Side-chain changes in an antibody Fv against an Alicyclobacillus (2Fe-2S)-binding protein

A loop histidine, two positions after a cysteine, marked the site studied on this (2Fe-2S)-binding protein from Alicyclobacillus. All structures and binding effects described here were computed, and however reasonable they appear, none was measured.

Target sequence: MSWTRIASVDELSVGAMKQVTVEDEDIALYHLEDGFYATSDACSHASQPLSKGSLTGHVVACPKHGGKFDIHTGQAVAFPCVIPIQVYQVEVRGTEVWLDF

Starting Fv: VH: EVQLQESGPSLVKPSQTLSLTCSVTGDIRRVKYLSWIRKFPGNKLEYMGYINYVGLAEYHPSLKSRISITRDTSKNQYYLQLNSVTTEDTATYYCASKNGRVWGAGTTVTVSS VL: DIVLTQSPATLSVTPGDSVSLSCRASQSIDEFLHWYQQKSHESPRLLIKYASELLSGIPSRFSGSGSGTDFTLSINSVETEDFGMYFCQQPDEEPLTFGGGTKLEIK

In silico complex, binder last:
Amino acid sequence: MSWTRIASVDELSVGAMKQVTVEDEDIALYHLEDGFYATSDACSHASQPLSKGSLTGHVVACPKHGGKFDIHTGQAVAFPCVIPIQVYQVEVRGTEVWLDF
Amino acid sequence: EVQLQESGPSLVKPSQTLSLTCSVTGDIRRVKYLSWIRKFPGNKLEYMGYINYVGLAEYHPSLKSRISITRDTSKNQYYLQLNSVTTEDTATYYCASKNGRVWGAGTTVTVSS
Amino acid sequence: DIVLTQSPATLSVTPGDSVSLSCRASQSIDEFLHWYQQKSHESPRLLIKYASELLSGIPSRFSGSGSGTDFTLSINSVETEDFGMYFCQQPDEEPLTFGGGTKLEIK
């Protein structure tokens, strides 16, 4: 495990998300009202990219099949997703976003 | 860094079961979904299926009755079984991360009497 | 099943030429299309994800465009290391499928 720089604070507006790649793994980075968060970008149901879905508050919806996840906890909150997704630790250091991978 | 390497027999007789192993070295956490893909003579690729991070597999419908994808997390290995093979299963078999970023080197399997 | 039709099947060019490879999907897949390169005796290599997103480390002479059913991979000024097979692949709907490939070869 180690911290790695993944984004600038200003490259992602509040309410937005984007995919970042860390050592061949796709990560969804979210800028929520209360800060930055990160999860696996793969939906646990069909591995669809969550970063291509939609974001409402702290809930991300898979672009296909209607699954939803709580970004704070990784817990599935809407069928057909029932298995949680991995959550990563994120820190803002100055103007940069860092991920504990 | 993560690396994938396929291993198994290069020759299998018709009606037998093809069994292949994908060994993962390096940071195994980077392989959330592991896929099996094969390339036929003539350069046609077929996506056979994948297994997710909790061990649930999804298969191509044409293979569903005779394919099994499993894993052993204690050995960092993934397995492909394909039952009742015919000469049409002759191909180079790859394991790969589902996002397509990491591929094994491939292993060629010939199905012949 | 979503069928991906690639054309042409073979494209013969001289290094320095600019080329475009076509992939057509049998139904809309939005931007959910990937492009792979496979050289002789090598594993496939992901070049472009989601129609137009170039992977880190891939030369900028490669680009992708399209959405819906019609997609294009463009190579500006082909280099000798670019010859080989090119496949499109849709990750959108199960079963996941590949196109039949385009062989890029030296004239």

HC and LC denote the antibody's heavy and light chains, and numbering runs sequentially along each chain. Each mutant was made from, and compared with, the best design so far.

(1) The change R101K was made in HC CDR3, where the arginine hydrogen-bonded to target T21, packed against T21 and D24, and formed a salt bridge with D26. It was predicted to be harmful. The mutant could not be placed reliably on the target. Positive charge alone was apparently insufficient, perhaps because lysine lacks the broad guanidinium group that can engage several partners at once.

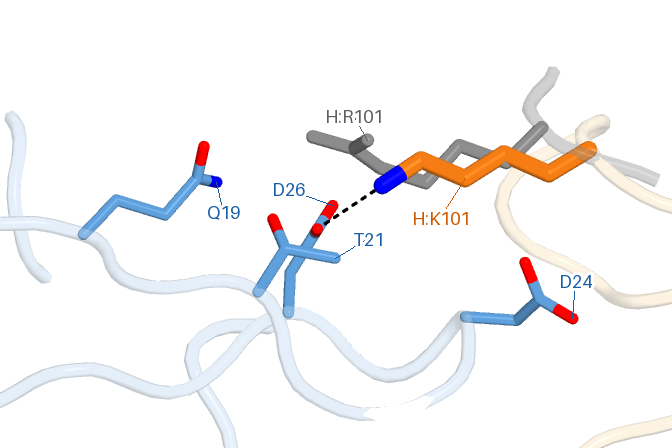
HC R101K near target Q19, T21, D24 and D26, with the old side chain in gray, the new one in orange and target residues in blue. Throughout, dashed lines are the polar contacts of just the one model drawn; only those that persist from model to model count as bonds in the text.

(2) LC Y50N replaced a CDR2 tyrosine that lay against target P49 and K52. The modelled interface deteriorated, and no dependable binding orientation emerged. Asparagine probably offered too little surface to cover the proline ring and the lysine's hydrocarbon stem.

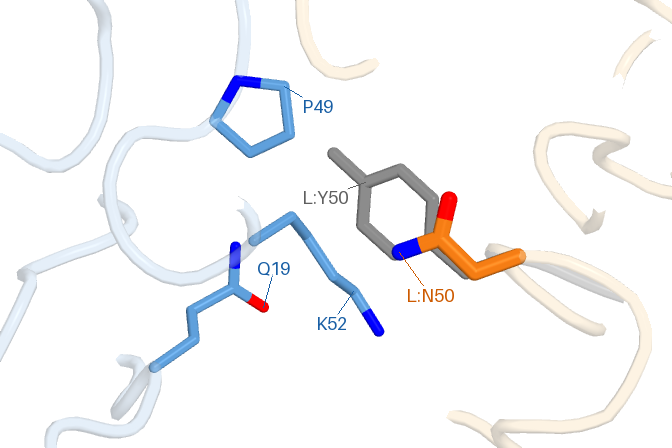
LC Y50N laid onto the earlier design's pose, with target Q19, P49 and K52.

(3) LC E31W altered a CDR1 glutamate that only grazed target K52. This change was predicted to destabilize the complex, whose arrangement became uncertain. Lost attraction to the lysine or the bulk of tryptophan could have been responsible.

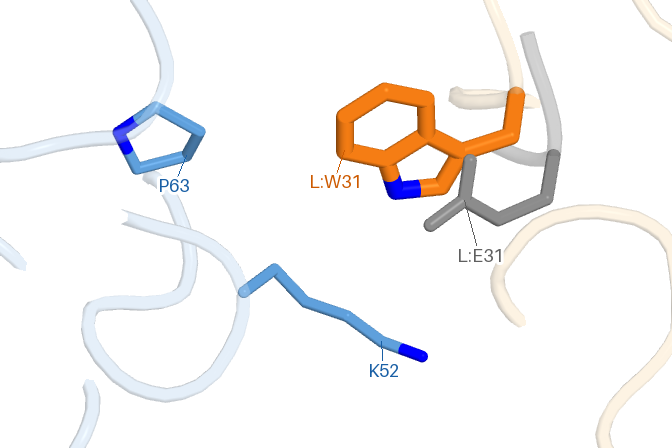
LC E31W with target K52 and P63.

(4) HC R101S exchanged the arginine contacting target T21, D24 and D26 for serine. The prediction was unfavorable, with no trustworthy placement of the Fv. Short and neutral, serine presumably supplied neither the reach nor the salt bridge.

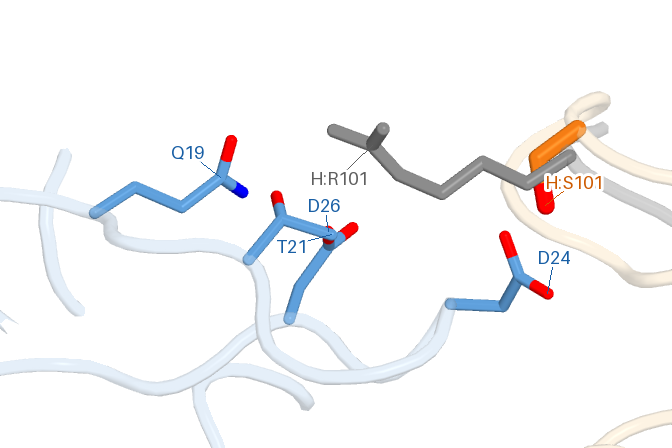
HC R101S with target Q19, T21, D24 and D26.

(5) LC Y50P put proline in place of the tyrosine resting on target P49 and K52. The mutant was predicted to form a less stable complex, and its orientation was unresolved. Proline removed the aromatic face and may also have strained the loop.

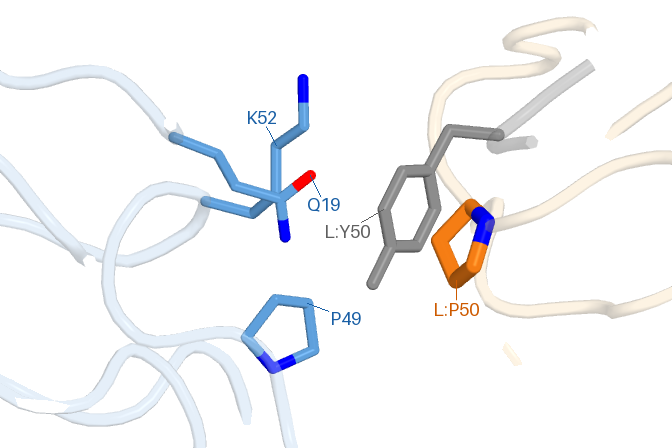
LC Y50P with target Q19, P49 and K52.

(6) LC P91T changed a CDR3 proline that had marginal contact with target Q48. The modelled interface improved, and this mutant became the best design so far. LC T91 hydrogen-bonded to Q48 through its backbone, while HC D27 no longer sat near the like-charged target E23. Releasing proline's backbone constraint may have let the loop settle more favorably.

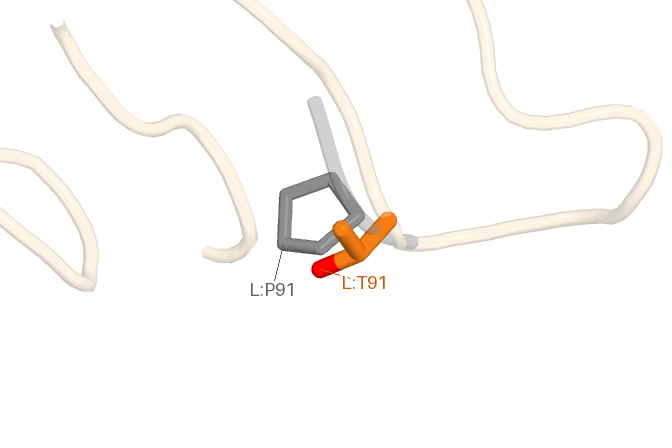
LC P91T, with no target residue close enough to be drawn.

(7) On the LC T91 background, LC Y50Q replaced the tyrosine covering target P49 and K52. It was predicted to be harmful. Glutamine kept the K52 contact but not P49, suggesting that the ring was needed to span both. Among other shifts, HC N99 lost its hydrogen bond to target D26, and HC D27 returned to the vicinity of target E23.

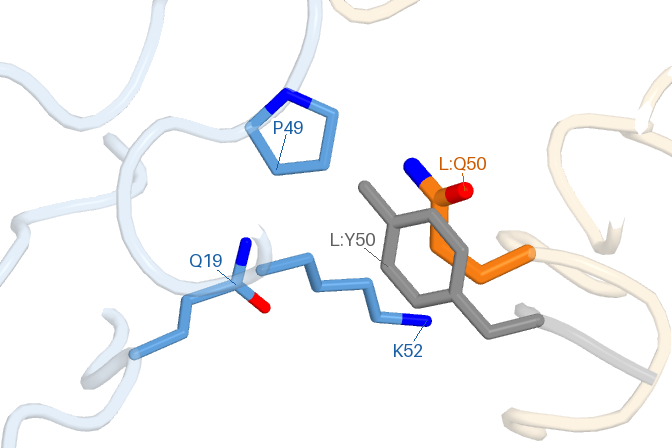
LC Y50Q with target Q19, P49 and K52.

(8) LC F32N removed a CDR1 phenylalanine that, in the best design so far, packed against target P49, P63 and K64. The modelled interface worsened. Asparagine touched only target Q48, and the hydrogen bond from HC N99 to target D26 disappeared. A small amide was probably a poor match for two prolines and a lysine stem.

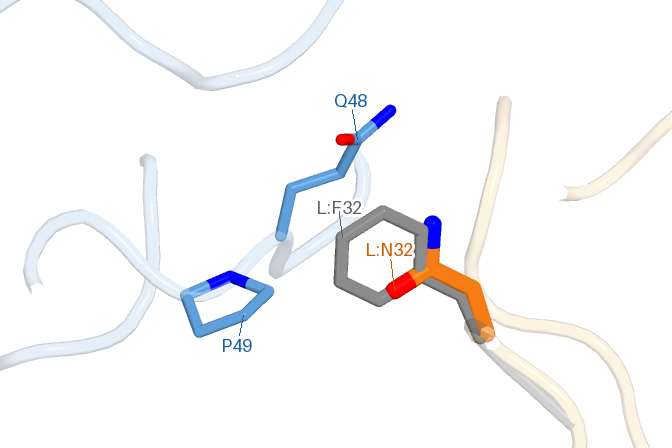
LC F32N with target Q48 and P49, the old binder laid onto the new pose.

(9) HC N99D changed a CDR3 asparagine that hydrogen-bonded to target D26 and the backbone of target D24. Severe destabilization was predicted, and no reliable arrangement was found. Aspartate has nearly the same shape, but it cannot ordinarily donate a side-chain hydrogen bond, and its charge likely repelled both target aspartates.

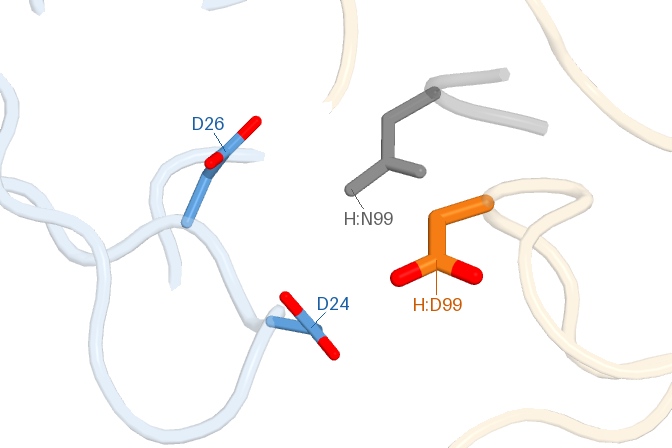
HC N99D with target D24 and D26.

(10) LC Y50K substituted lysine for the tyrosine against target P49 and K52. The modelled interface deteriorated sharply, leaving the Fv's position in doubt. Beyond the loss of the ring, repulsion from K52 may explain why this was worse than the neutral replacements.

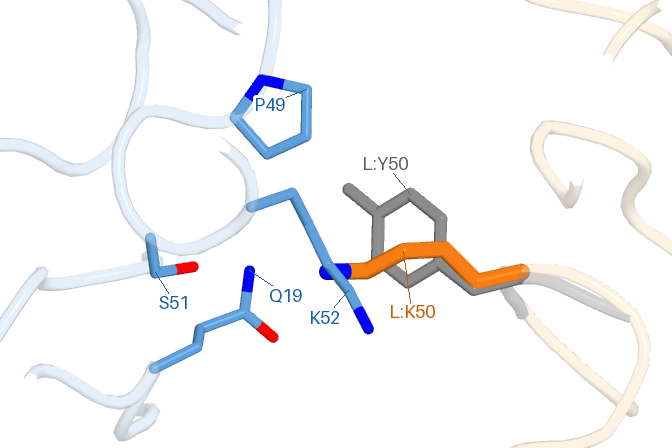
LC Y50K laid onto the earlier design's pose, with target Q19, P49, S51 and K52.

(11) HC N99A trimmed the asparagine bonded to target D24 and D26 to a methyl side chain. This was predicted to be harmful. Alanine made no persistent target contact. The penalty was smaller than with aspartate, consistent with losing hydrogen bonds without adding repulsion.

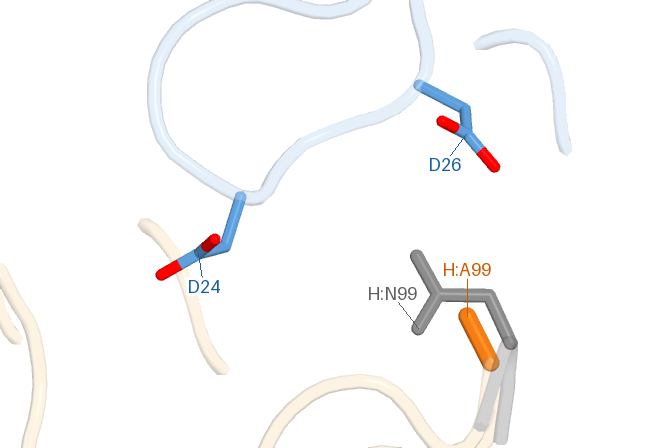
HC N99A with target D24 and D26.

(12) HC R101P introduced proline where arginine engaged target T21, D24 and D26. The change was predicted to destabilize the complex greatly, and the mutant had no well-defined placement. Distortion of CDR3 may have compounded the loss of the arginine's contacts.

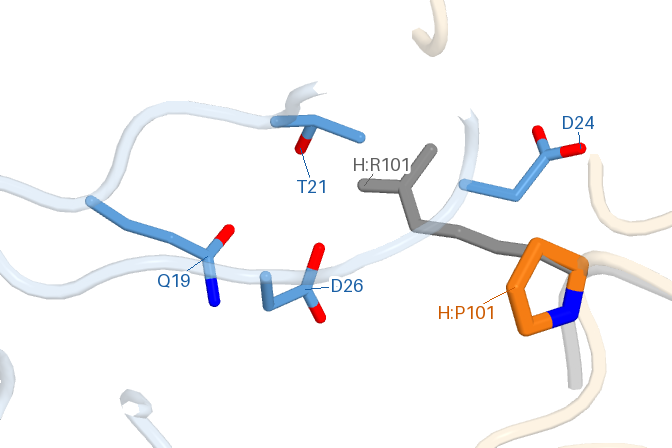
HC R101P with target Q19, T21, D24 and D26.

(13) HC Y33K replaced a CDR1 tyrosine that packed against target A42 and S47 and hydrogen-bonded to the backbone of C43. It was predicted to be harmless but of no clear benefit, and was not retained. Lysine kept only the S47 contact. New salt bridges, from HC K98 to target E25 and LC E31 to target K52, may have offset the losses, which included a bridge from HC R30 to target E23.

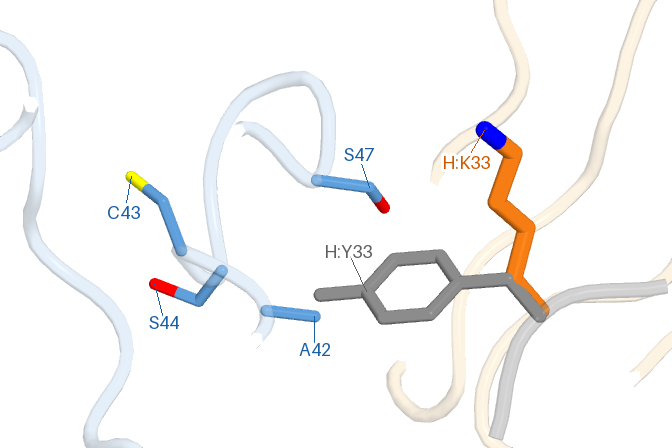
HC Y33K with target A42, C43, S44 and S47.

(14) HC Y33F removed only the hydroxyl from the tyrosine contacting target A42, C43 and S47. The change was predicted to be helpful and was carried forward with LC T91. The ring still packed against A42 and S47, so the C43 hydrogen bond was evidently dispensable. HC K32 gained a salt bridge to target E25 and HC K98 a hydrogen bond to the backbone of target A46, while HC R30 left target E23. A slightly different seating may have produced the gain.

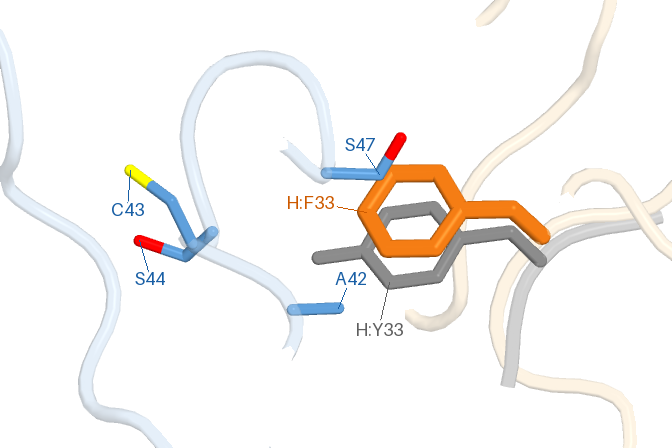
HC Y33F with target A42, C43, S44 and S47.

(15) HC R30I changed a CDR1 arginine whose remaining contact was with target F101. A less stable complex was predicted. Isoleucine touched target E23 and D24 as well as F101, and HC D27 again approached E23. The added contacts placed a nonpolar group against acidic residues, where arginine's charge was probably better suited.

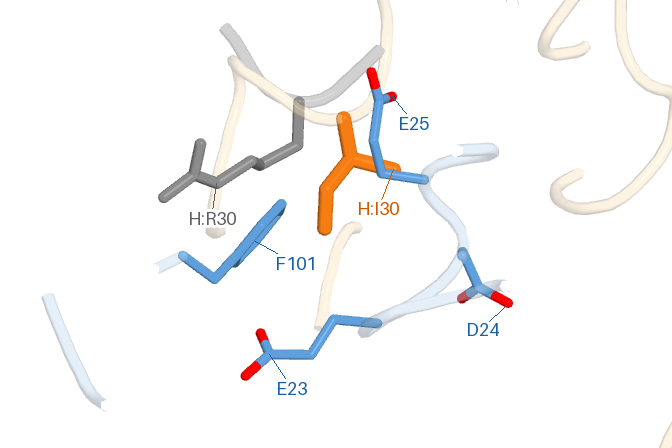
HC R30I with target E23, D24, E25 and F101.

(16) HC F33V shortened the side chain packed against target A42 and S47. The modelled interface deteriorated markedly. Valine held no lasting target contact, and the salt bridge from HC K32 to target E25 was lost. Tyrosine, phenylalanine and lysine had all reached S47, so length appeared to matter more than hydrophobicity alone.

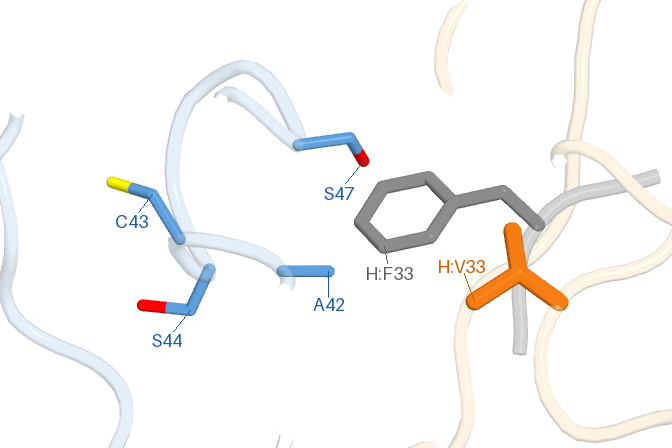
HC F33V with target A42, C43, S44 and S47.

(17) HC Y50T replaced a CDR2 tyrosine that merely brushed target H45 and A46. The predicted effect was essentially neutral, and the change was not kept. Threonine made no consistent target contact, suggesting that this ring, unlike LC Y50, had contributed little.

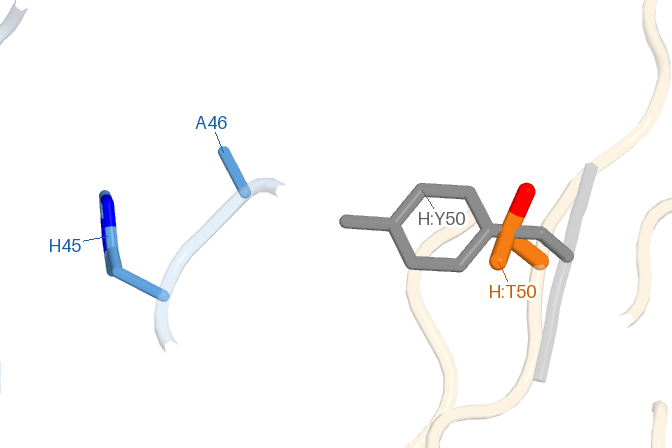
HC Y50T with target H45 and A46.

The best design overall was mutant 14, carrying LC P91T and HC Y33F. It was predicted to be far better than the starting Fv, although confidence in its interface was only moderate.

Final Fv: VH: EVQLQESGPSLVKPSQTLSLTCSVTGDIRRVKFLSWIRKFPGNKLEYMGYINYVGLAEYHPSLKSRISITRDTSKNQYYLQLNSVTTEDTATYYCASKNGRVWGAGTTVTVSS VL: DIVLTQSPATLSVTPGDSVSLSCRASQSIDEFLHWYQQKSHESPRLLIKYASELLSGIPSRFSGSGSGTDFTLSINSVETEDFGMYFCQQTDEEPLTFGGGTKLEIK

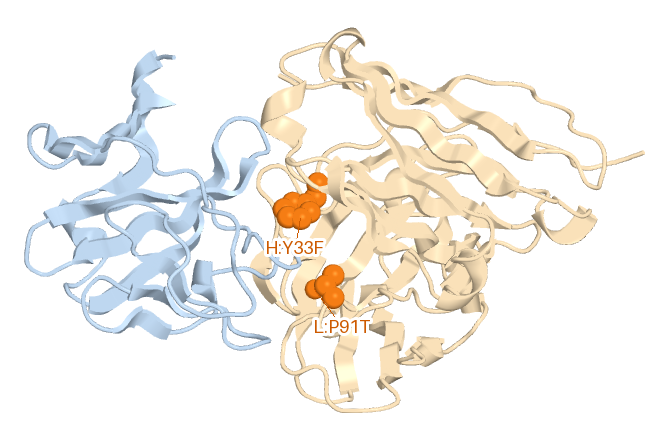
The final complex, with the target in pale blue, the Fv in pale orange and the side chains that differ from the start as orange spheres.

The predictions favored hydrogen-bond donors and positive charge opposite the target's acidic stretch from E23 to D26, specifically asparagine at HC 99 and arginine at HC 101 and HC 30. They also favored aromatic rings at LC 50 and LC 32, over target P49, K52, P63 and K64, and phenylalanine at HC 33, against target A42 and S47. Threonine was preferred to proline at LC 91, where the backbone met target Q48.

Other modelled contacts went untested, including HC Y53 and V54 on target I83, and salt bridges from LC E53 to target K52 and from LC D30 and D92 to target K64. The contact near target H45 appeared expendable. The predictions argued against negative charge beside target D24 and D26, lysine facing target K52, tryptophan at LC 31, proline at HC 101 or LC 50, and short replacements for the rings that carried the interface.